# Designing a minibinder against a Fido domain-containing protein

The target is a Fido domain-containing protein from Ignavibacteria.

Target sequence: MRPQVGYYNNIIEEAAALMESLAMNHSFLDGNKRVSFFAADVFLRINGFYISCDSEEANDFYVRNLSEHNFSFKVIFDWLEKRVKNI

Starting binder sequence: DDDDESDVDIILRIARVVADIFEGNDDAAMRVLEALEKVLRSRGKLKSLSVDEKEDIVQDALDGLGPDRDYISPEDRQKLKDLAVEYLSQ

Predicted structure:
């Protein structure tokens, strides 16, 4: 049984795009980091995956990269790729 | 698949509606999104139901929100129901 790498990458790319899009809304971003993360996790779970990290790790990723103005699609995709697992 | 709107686009629209309703209240936003996710995750089991039956299931999930329900206007409630049913019908 072989993994479907193209499908896996497409799903991670879509989750990353979701996280980036929500973060670009300044109004949404203030106080809504967990909601942005939750929407991405919801999307992944519906598609048979989940984000393997605890809440502290997710919060740290958001805080660090937003404060450094580094919350871009590529940064998010790379972070997710290391943590997304099959259900 | 006859409907081209992607699953991601629908989820983003739902997240935007909830975020606008609960600006500054992460806990409430998360509770509402979690309730909707449980319904959306059941899409495979709900696929054979009519639009009206799907709408009733989404309505029941929103009715079960306790105090958070009171912050959702009738207009926003209908937006969330329409979006969730659209997702369930993909």

Every structure and every shift in binding we discuss is a computed prediction, not a measurement.

## Along the binder's second helix

We begin by mutating the binder's aspartate 26 to leucine. Asp26 rests against the target's Asn32 and hydrogen-bonds to its backbone. The mutation is predicted to be damaging, and the variant has no reliable bound position. Leucine's side chain cannot hydrogen-bond, which may be the cost.

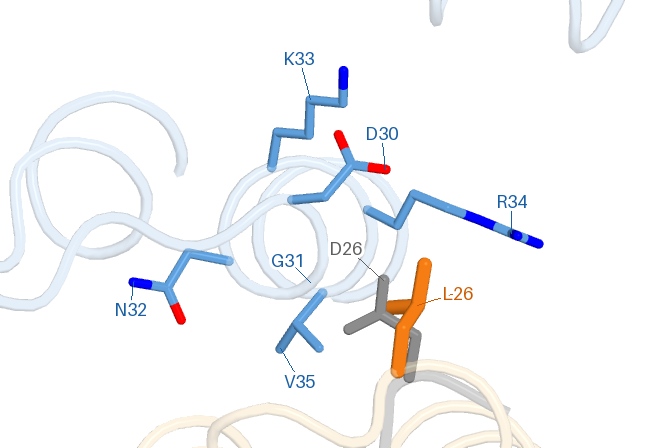
Aspartate 26 to leucine near target Asn32 and Arg34, with the old side chain gray, the new one orange and target residues blue. In every panel, a dashed line is a polar contact in that particular model; some don't hold up in repeat predictions, and the text doesn't count them.

Trial 2 changes glutamate 37, which lies against the target's Val42, to leucine. This is predicted to be damaging, leaving the docking uncertain. Even beside a valine, this position may need a polar tip.

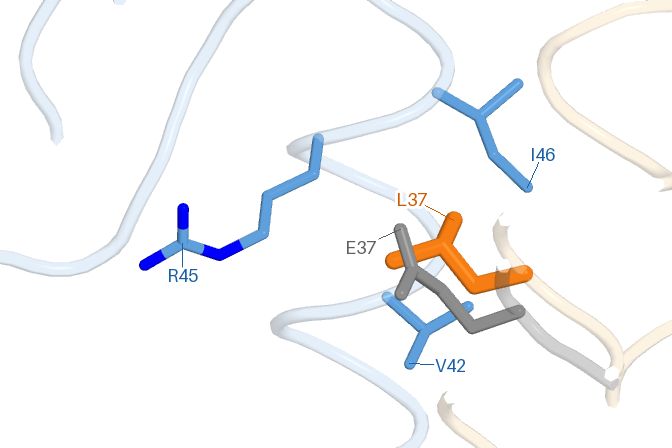
Glutamate 37 to leucine, with target Val42, Arg45 and Ile46.

Trial 3 takes the same residue, with its Val42 contact, from glutamate 37 to glutamine. The prediction is advantageous, and this becomes the running best. Gln37 leans on the target's Arg45. An amide keeps glutamate's reach and polarity without its charge, which plausibly suits the edge of a hydrophobic patch.

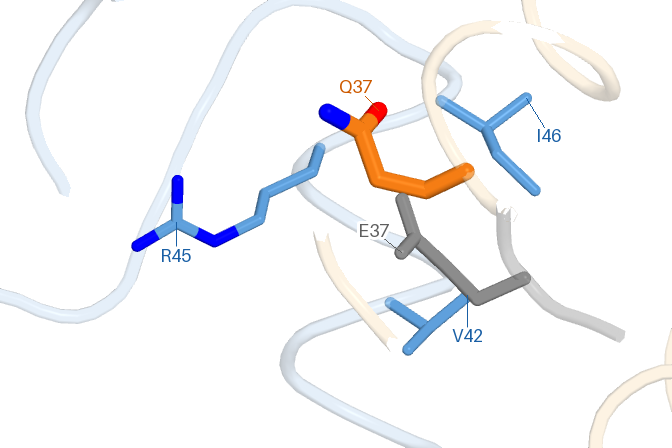
Glutamate 37 to glutamine, with target Val42, Arg45 and Ile46.

One turn along, trial 4 mutates leucine 40, which meets the target's Ile46, to isoleucine. We get a severely damaging prediction and no dependable placement. Isoleucine branches closer to the backbone, so it may fit poorly here or strain the helix.

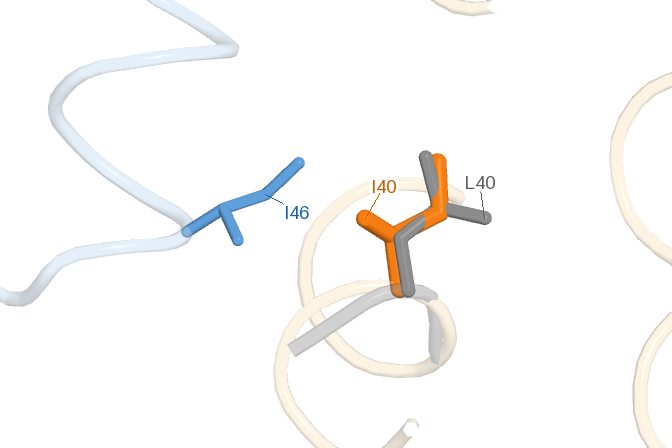
Leucine 40 to isoleucine, overlaid on the earlier pose, beside target Ile46.

## Around the target's Asn32 and Arg34

In trial 5 we change arginine 16 to serine on the binder's first helix. In the running best, Arg16 only grazes the target's Asn32 and Val35. The mutation is predicted to be highly damaging, with no convincing complex. Such faint contacts do not explain the loss.

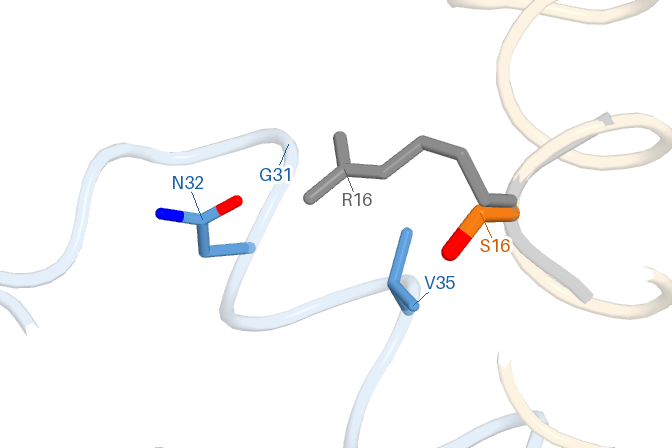
Arginine 16 to serine, overlaid on the earlier pose, with target Gly31, Asn32 and Val35.

Trial 6 mutates phenylalanine 22 to asparagine. Phe22 hydrogen-bonds through its backbone to the target's Arg34. The predicted effect is very damaging, and the binder's position becomes unclear. Asparagine has the same backbone atoms, so the ring may matter indirectly, perhaps by anchoring this end of the helix.

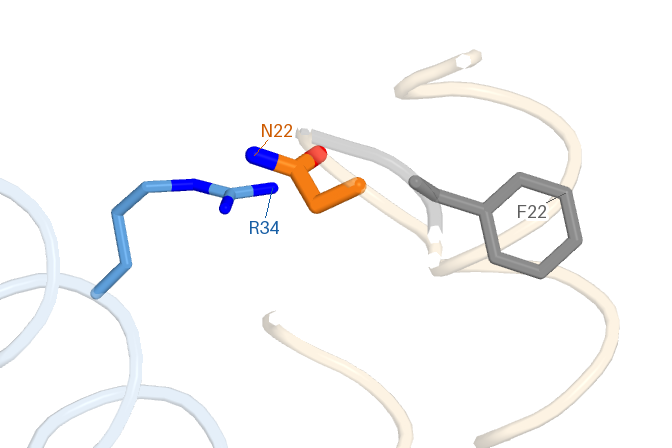
Phenylalanine 22 to asparagine, overlaid on the earlier pose, beside target Arg34.

Trial 7 revisits that backbone link to Arg34, changing phenylalanine 22 to glutamine. This too is predicted to be severely damaging, with docking unresolved. Neither amide stands in for the ring, which suggests a need for hydrophobic bulk.

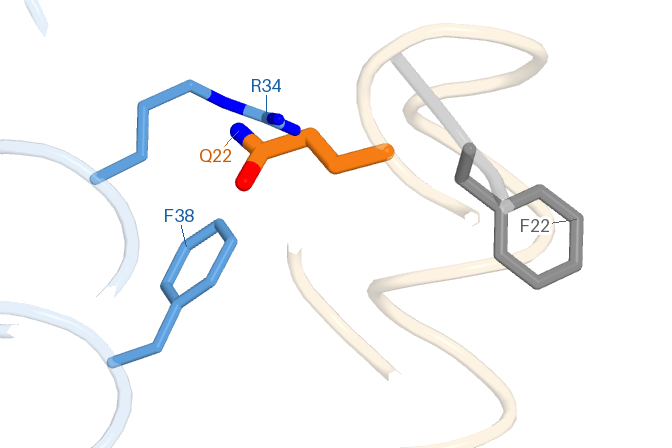
Phenylalanine 22 to glutamine, overlaid on the earlier pose, with target Arg34 and Phe38.

For trial 8, we mutate alanine 19 to tyrosine. Ala19 touches the target's Phe38 and makes a backbone hydrogen bond to Arg34. The variant keeps the mutation's surroundings otherwise intact, yet the change is predicted to be highly damaging, and no trustworthy arrangement emerges. A large, rigid ring probably crowds this spot.

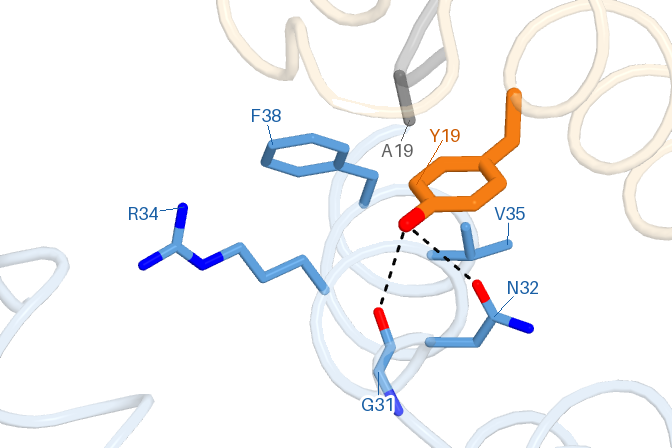
Alanine 19 to tyrosine, with target Asn32, Arg34, Val35 and Phe38.

Trial 9 changes aspartate 26 to glutamate. Asp26 now sits against the target's Arg34 and Phe38, forming a salt bridge with the arginine. Although the charge survives, the prediction is strongly damaging, without a settled binding mode. Since leucine also loses here, both short reach and polarity seem to matter.

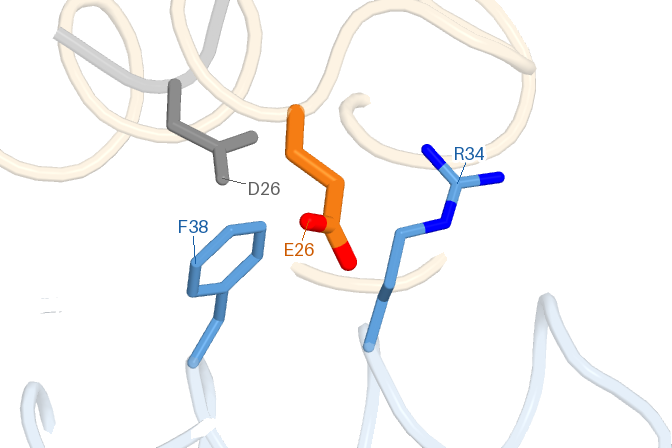
Aspartate 26 to glutamate, with target Arg34 and Phe38.

Trial 10 combines arginine 16 to lysine with arginine 41 to lysine. Arg16 brushes the target's Asn32 and Val35, while Arg41 contacts its Ile46. The pair is predicted to be very damaging, and the binder cannot be placed reliably. Keeping positive charge is apparently not enough, but we cannot blame either mutation alone.

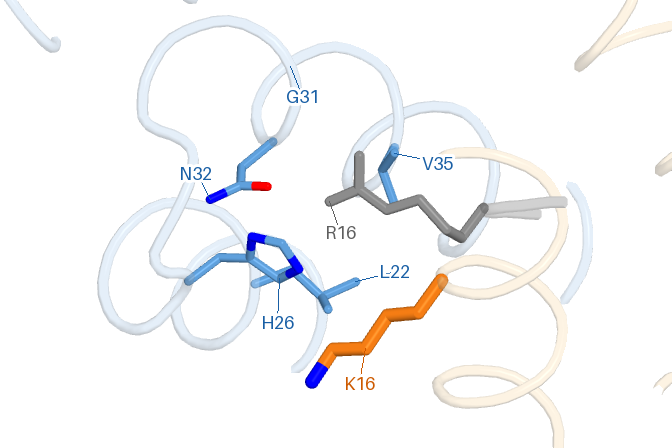
Arginine 16 to lysine, with target Leu22, His26, Asn32 and Val35.

## The hydrophobic face

Trial 11 mutates isoleucine 11 to phenylalanine. Ile11, on the first helix, nestles among the target's Ala39, Val42, Phe43 and Ile46. The mutation is predicted to be strongly advantageous and joins Gln37 in the running best.

Phe11 keeps all those partners and adds the target's Leu18, so the larger ring probably fills the hollow better. The binder also shifts. Its Val8 gains contact with the target's Glu14, and its Leu12 with Ser21. Its Ala15 trades Phe38 and Ala39 for Leu22, and its Ala19 loses the hydrogen bond to Arg34.

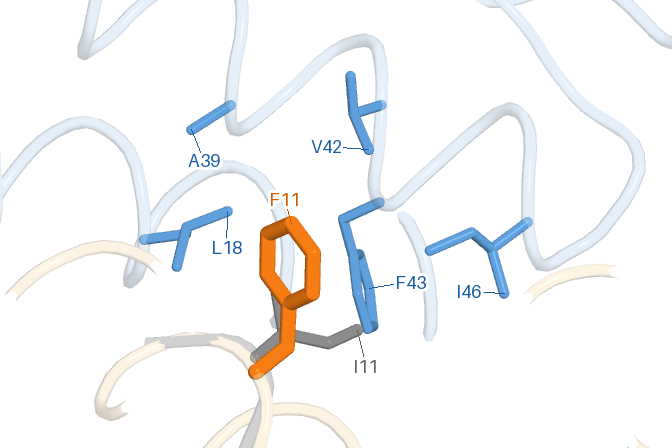
Isoleucine 11 to phenylalanine, with the old binder overlaid on the new pose, among target Leu18, Ala39, Val42, Phe43 and Ile46.

## The rim and beyond

Trial 12 changes arginine 43, on the second helix, to phenylalanine. Arg43 just skims the target's Asn47. Here the prediction is damaging. The binder's Gln37 picks up contact with the target's Arg45, but the new ring finds no lasting partner and may simply be left exposed to water.

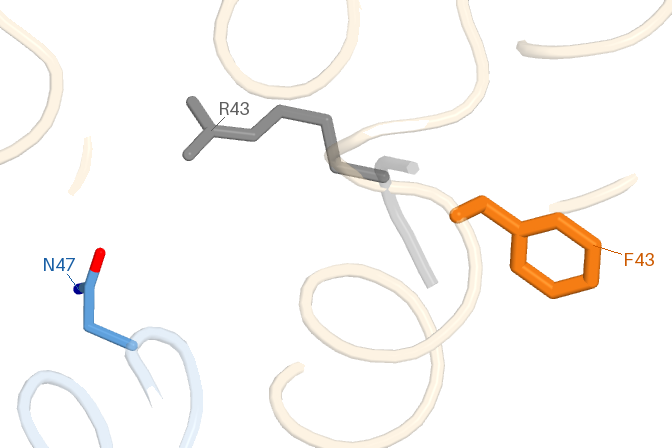
Arginine 43 to phenylalanine, near target Asn47.

In trial 13, we mutate glutamate 23 to isoleucine in a binder loop that here makes no persistent target contact. The change is predicted to be damaging. Ile23 only brushes the target's Asn32, probably too little to repay putting a greasy side chain in polar surroundings.

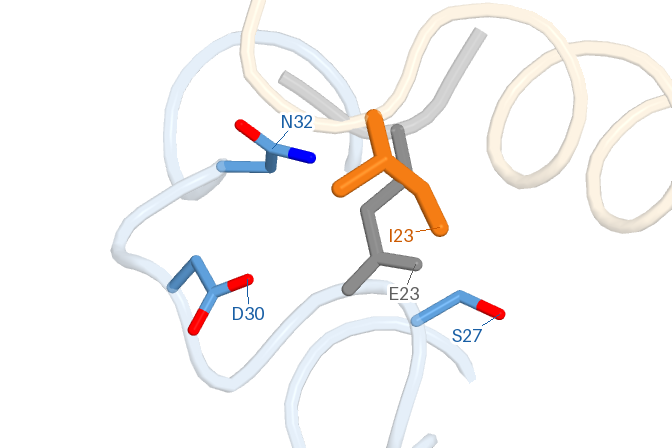
Glutamate 23 to isoleucine, with target Ser27, Asp30 and Asn32.

Trial 14 changes lysine 81 to isoleucine on the fifth helix, where Lys81 has no regular target partner. This is predicted to be tolerated, with little difference either way, and the running best stands. Ile81 also stays clear of the target, which likely explains the indifference.

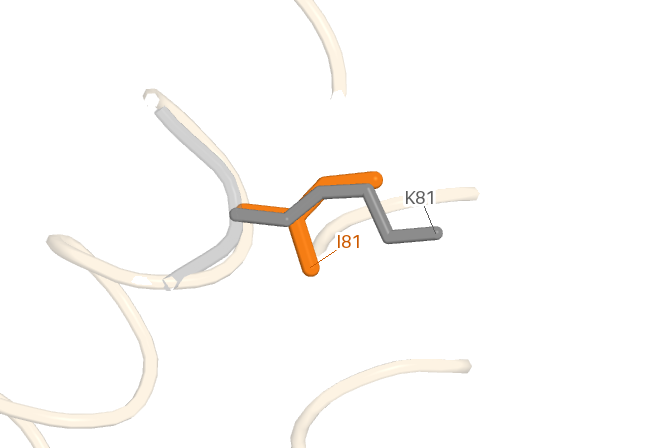
Lysine 81 to isoleucine, with no target residue close enough to draw.

## Both flanks of the interface

Trial 15 pairs alanine 19 to glutamine with arginine 41 to valine. Ala19 now has only a glancing contact with the target's Val35, and Arg41 lies against its Ile46. Together they are predicted to be advantageous, and both enter the running best.

Gln19 hydrogen-bonds to the target's Asn25, Asn32 and Leu22 backbone, while Val41 keeps the Ile46 contact. A flexible amide may fit where tyrosine did not, although tyrosine was tried before the Phe11 shift. Valine offers Ile46 a compact hydrophobic neighbor. We cannot separate the two contributions.

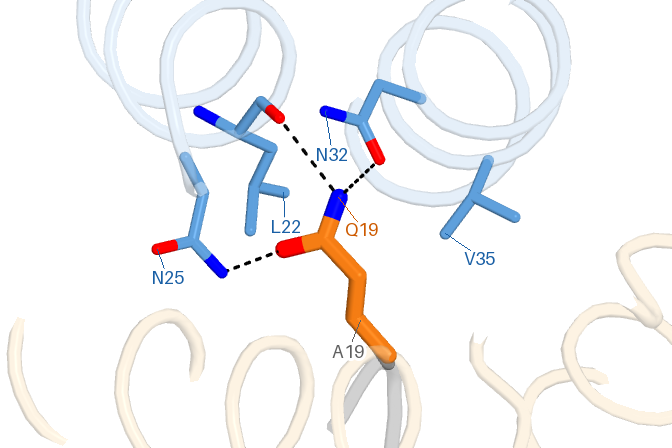
Alanine 19 to glutamine, with target Leu22, Asn25, Asn32 and Val35.

Trial 16 combines aspartate 7 to valine with leucine 12 to valine. Asp7 sits near the target's similarly charged Glu14, and Leu12 covers its Leu18, Ser21 and Leu22. The combination is predicted to be damaging. Val7 removes the like-charge pairing but makes no stable contact, and Val12 reaches only Leu18. Lost packing may outweigh any electrostatic relief, though neither mutation is tested alone.

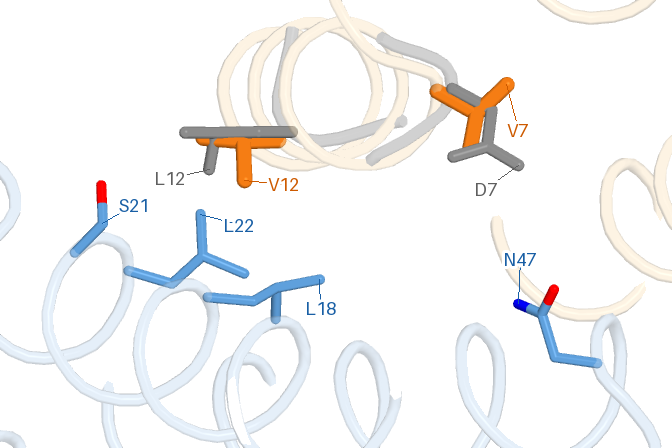
Leucine 12 to valine and aspartate 7 to valine, with target Leu18, Ser21, Leu22 and Asn47.

## What this target wants

The best design overall comes from trial 15 and carries Phe11, Gln19, Gln37 and Val41. It is predicted to bind far better than the starting design, with a confidently modelled interface.

Final binder sequence: DDDDESDVDIFLRIARVVQDIFEGNDDAAMRVLEALQKVLVSRGKLKSLSVDEKEDIVQDALDGLGPDRDYISPEDRQKLKDLAVEYLSQ

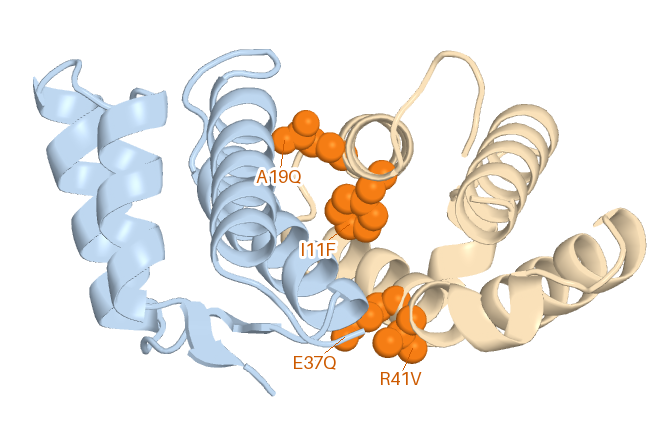
The final complex, with the target pale blue, the binder pale orange and side chains that differ from the start as orange spheres.

The predictions favor a hydrophobic center built on the binder's first two helices. Position 11 prefers an aromatic ring, set among the target's Leu18, Ala39, Val42, Phe43 and Ile46. The binder's Val8, Leu12 and Ala15 extend the patch over the target's Leu18 and Leu22, and its Met30 and Leu33 cover Phe38. Its Leu40, Val41 and Tyr87 gather around the target's Ile46, with leucine preferred to isoleucine at 40.

Around that center, the predictions favor well-fitted polar groups. The binder's Asp26 and Asp27 form salt bridges with the target's Arg34, and its Arg16 hydrogen-bonds to Ser21. Glutamine is favored at 37, which ends up against the target's Val42. It also appears to suit 19, facing Asn25 and Asn32, though it arrives together with Val41.

The predictions argue against amides in place of Phe22, serine at 16, tyrosine at 19, and the hydrophobic replacements tried at 23, 26, 37 and 43. They also caution against assuming that a similar side chain is safe, since glutamate at 26 and isoleucine at 40 both bring large predicted losses.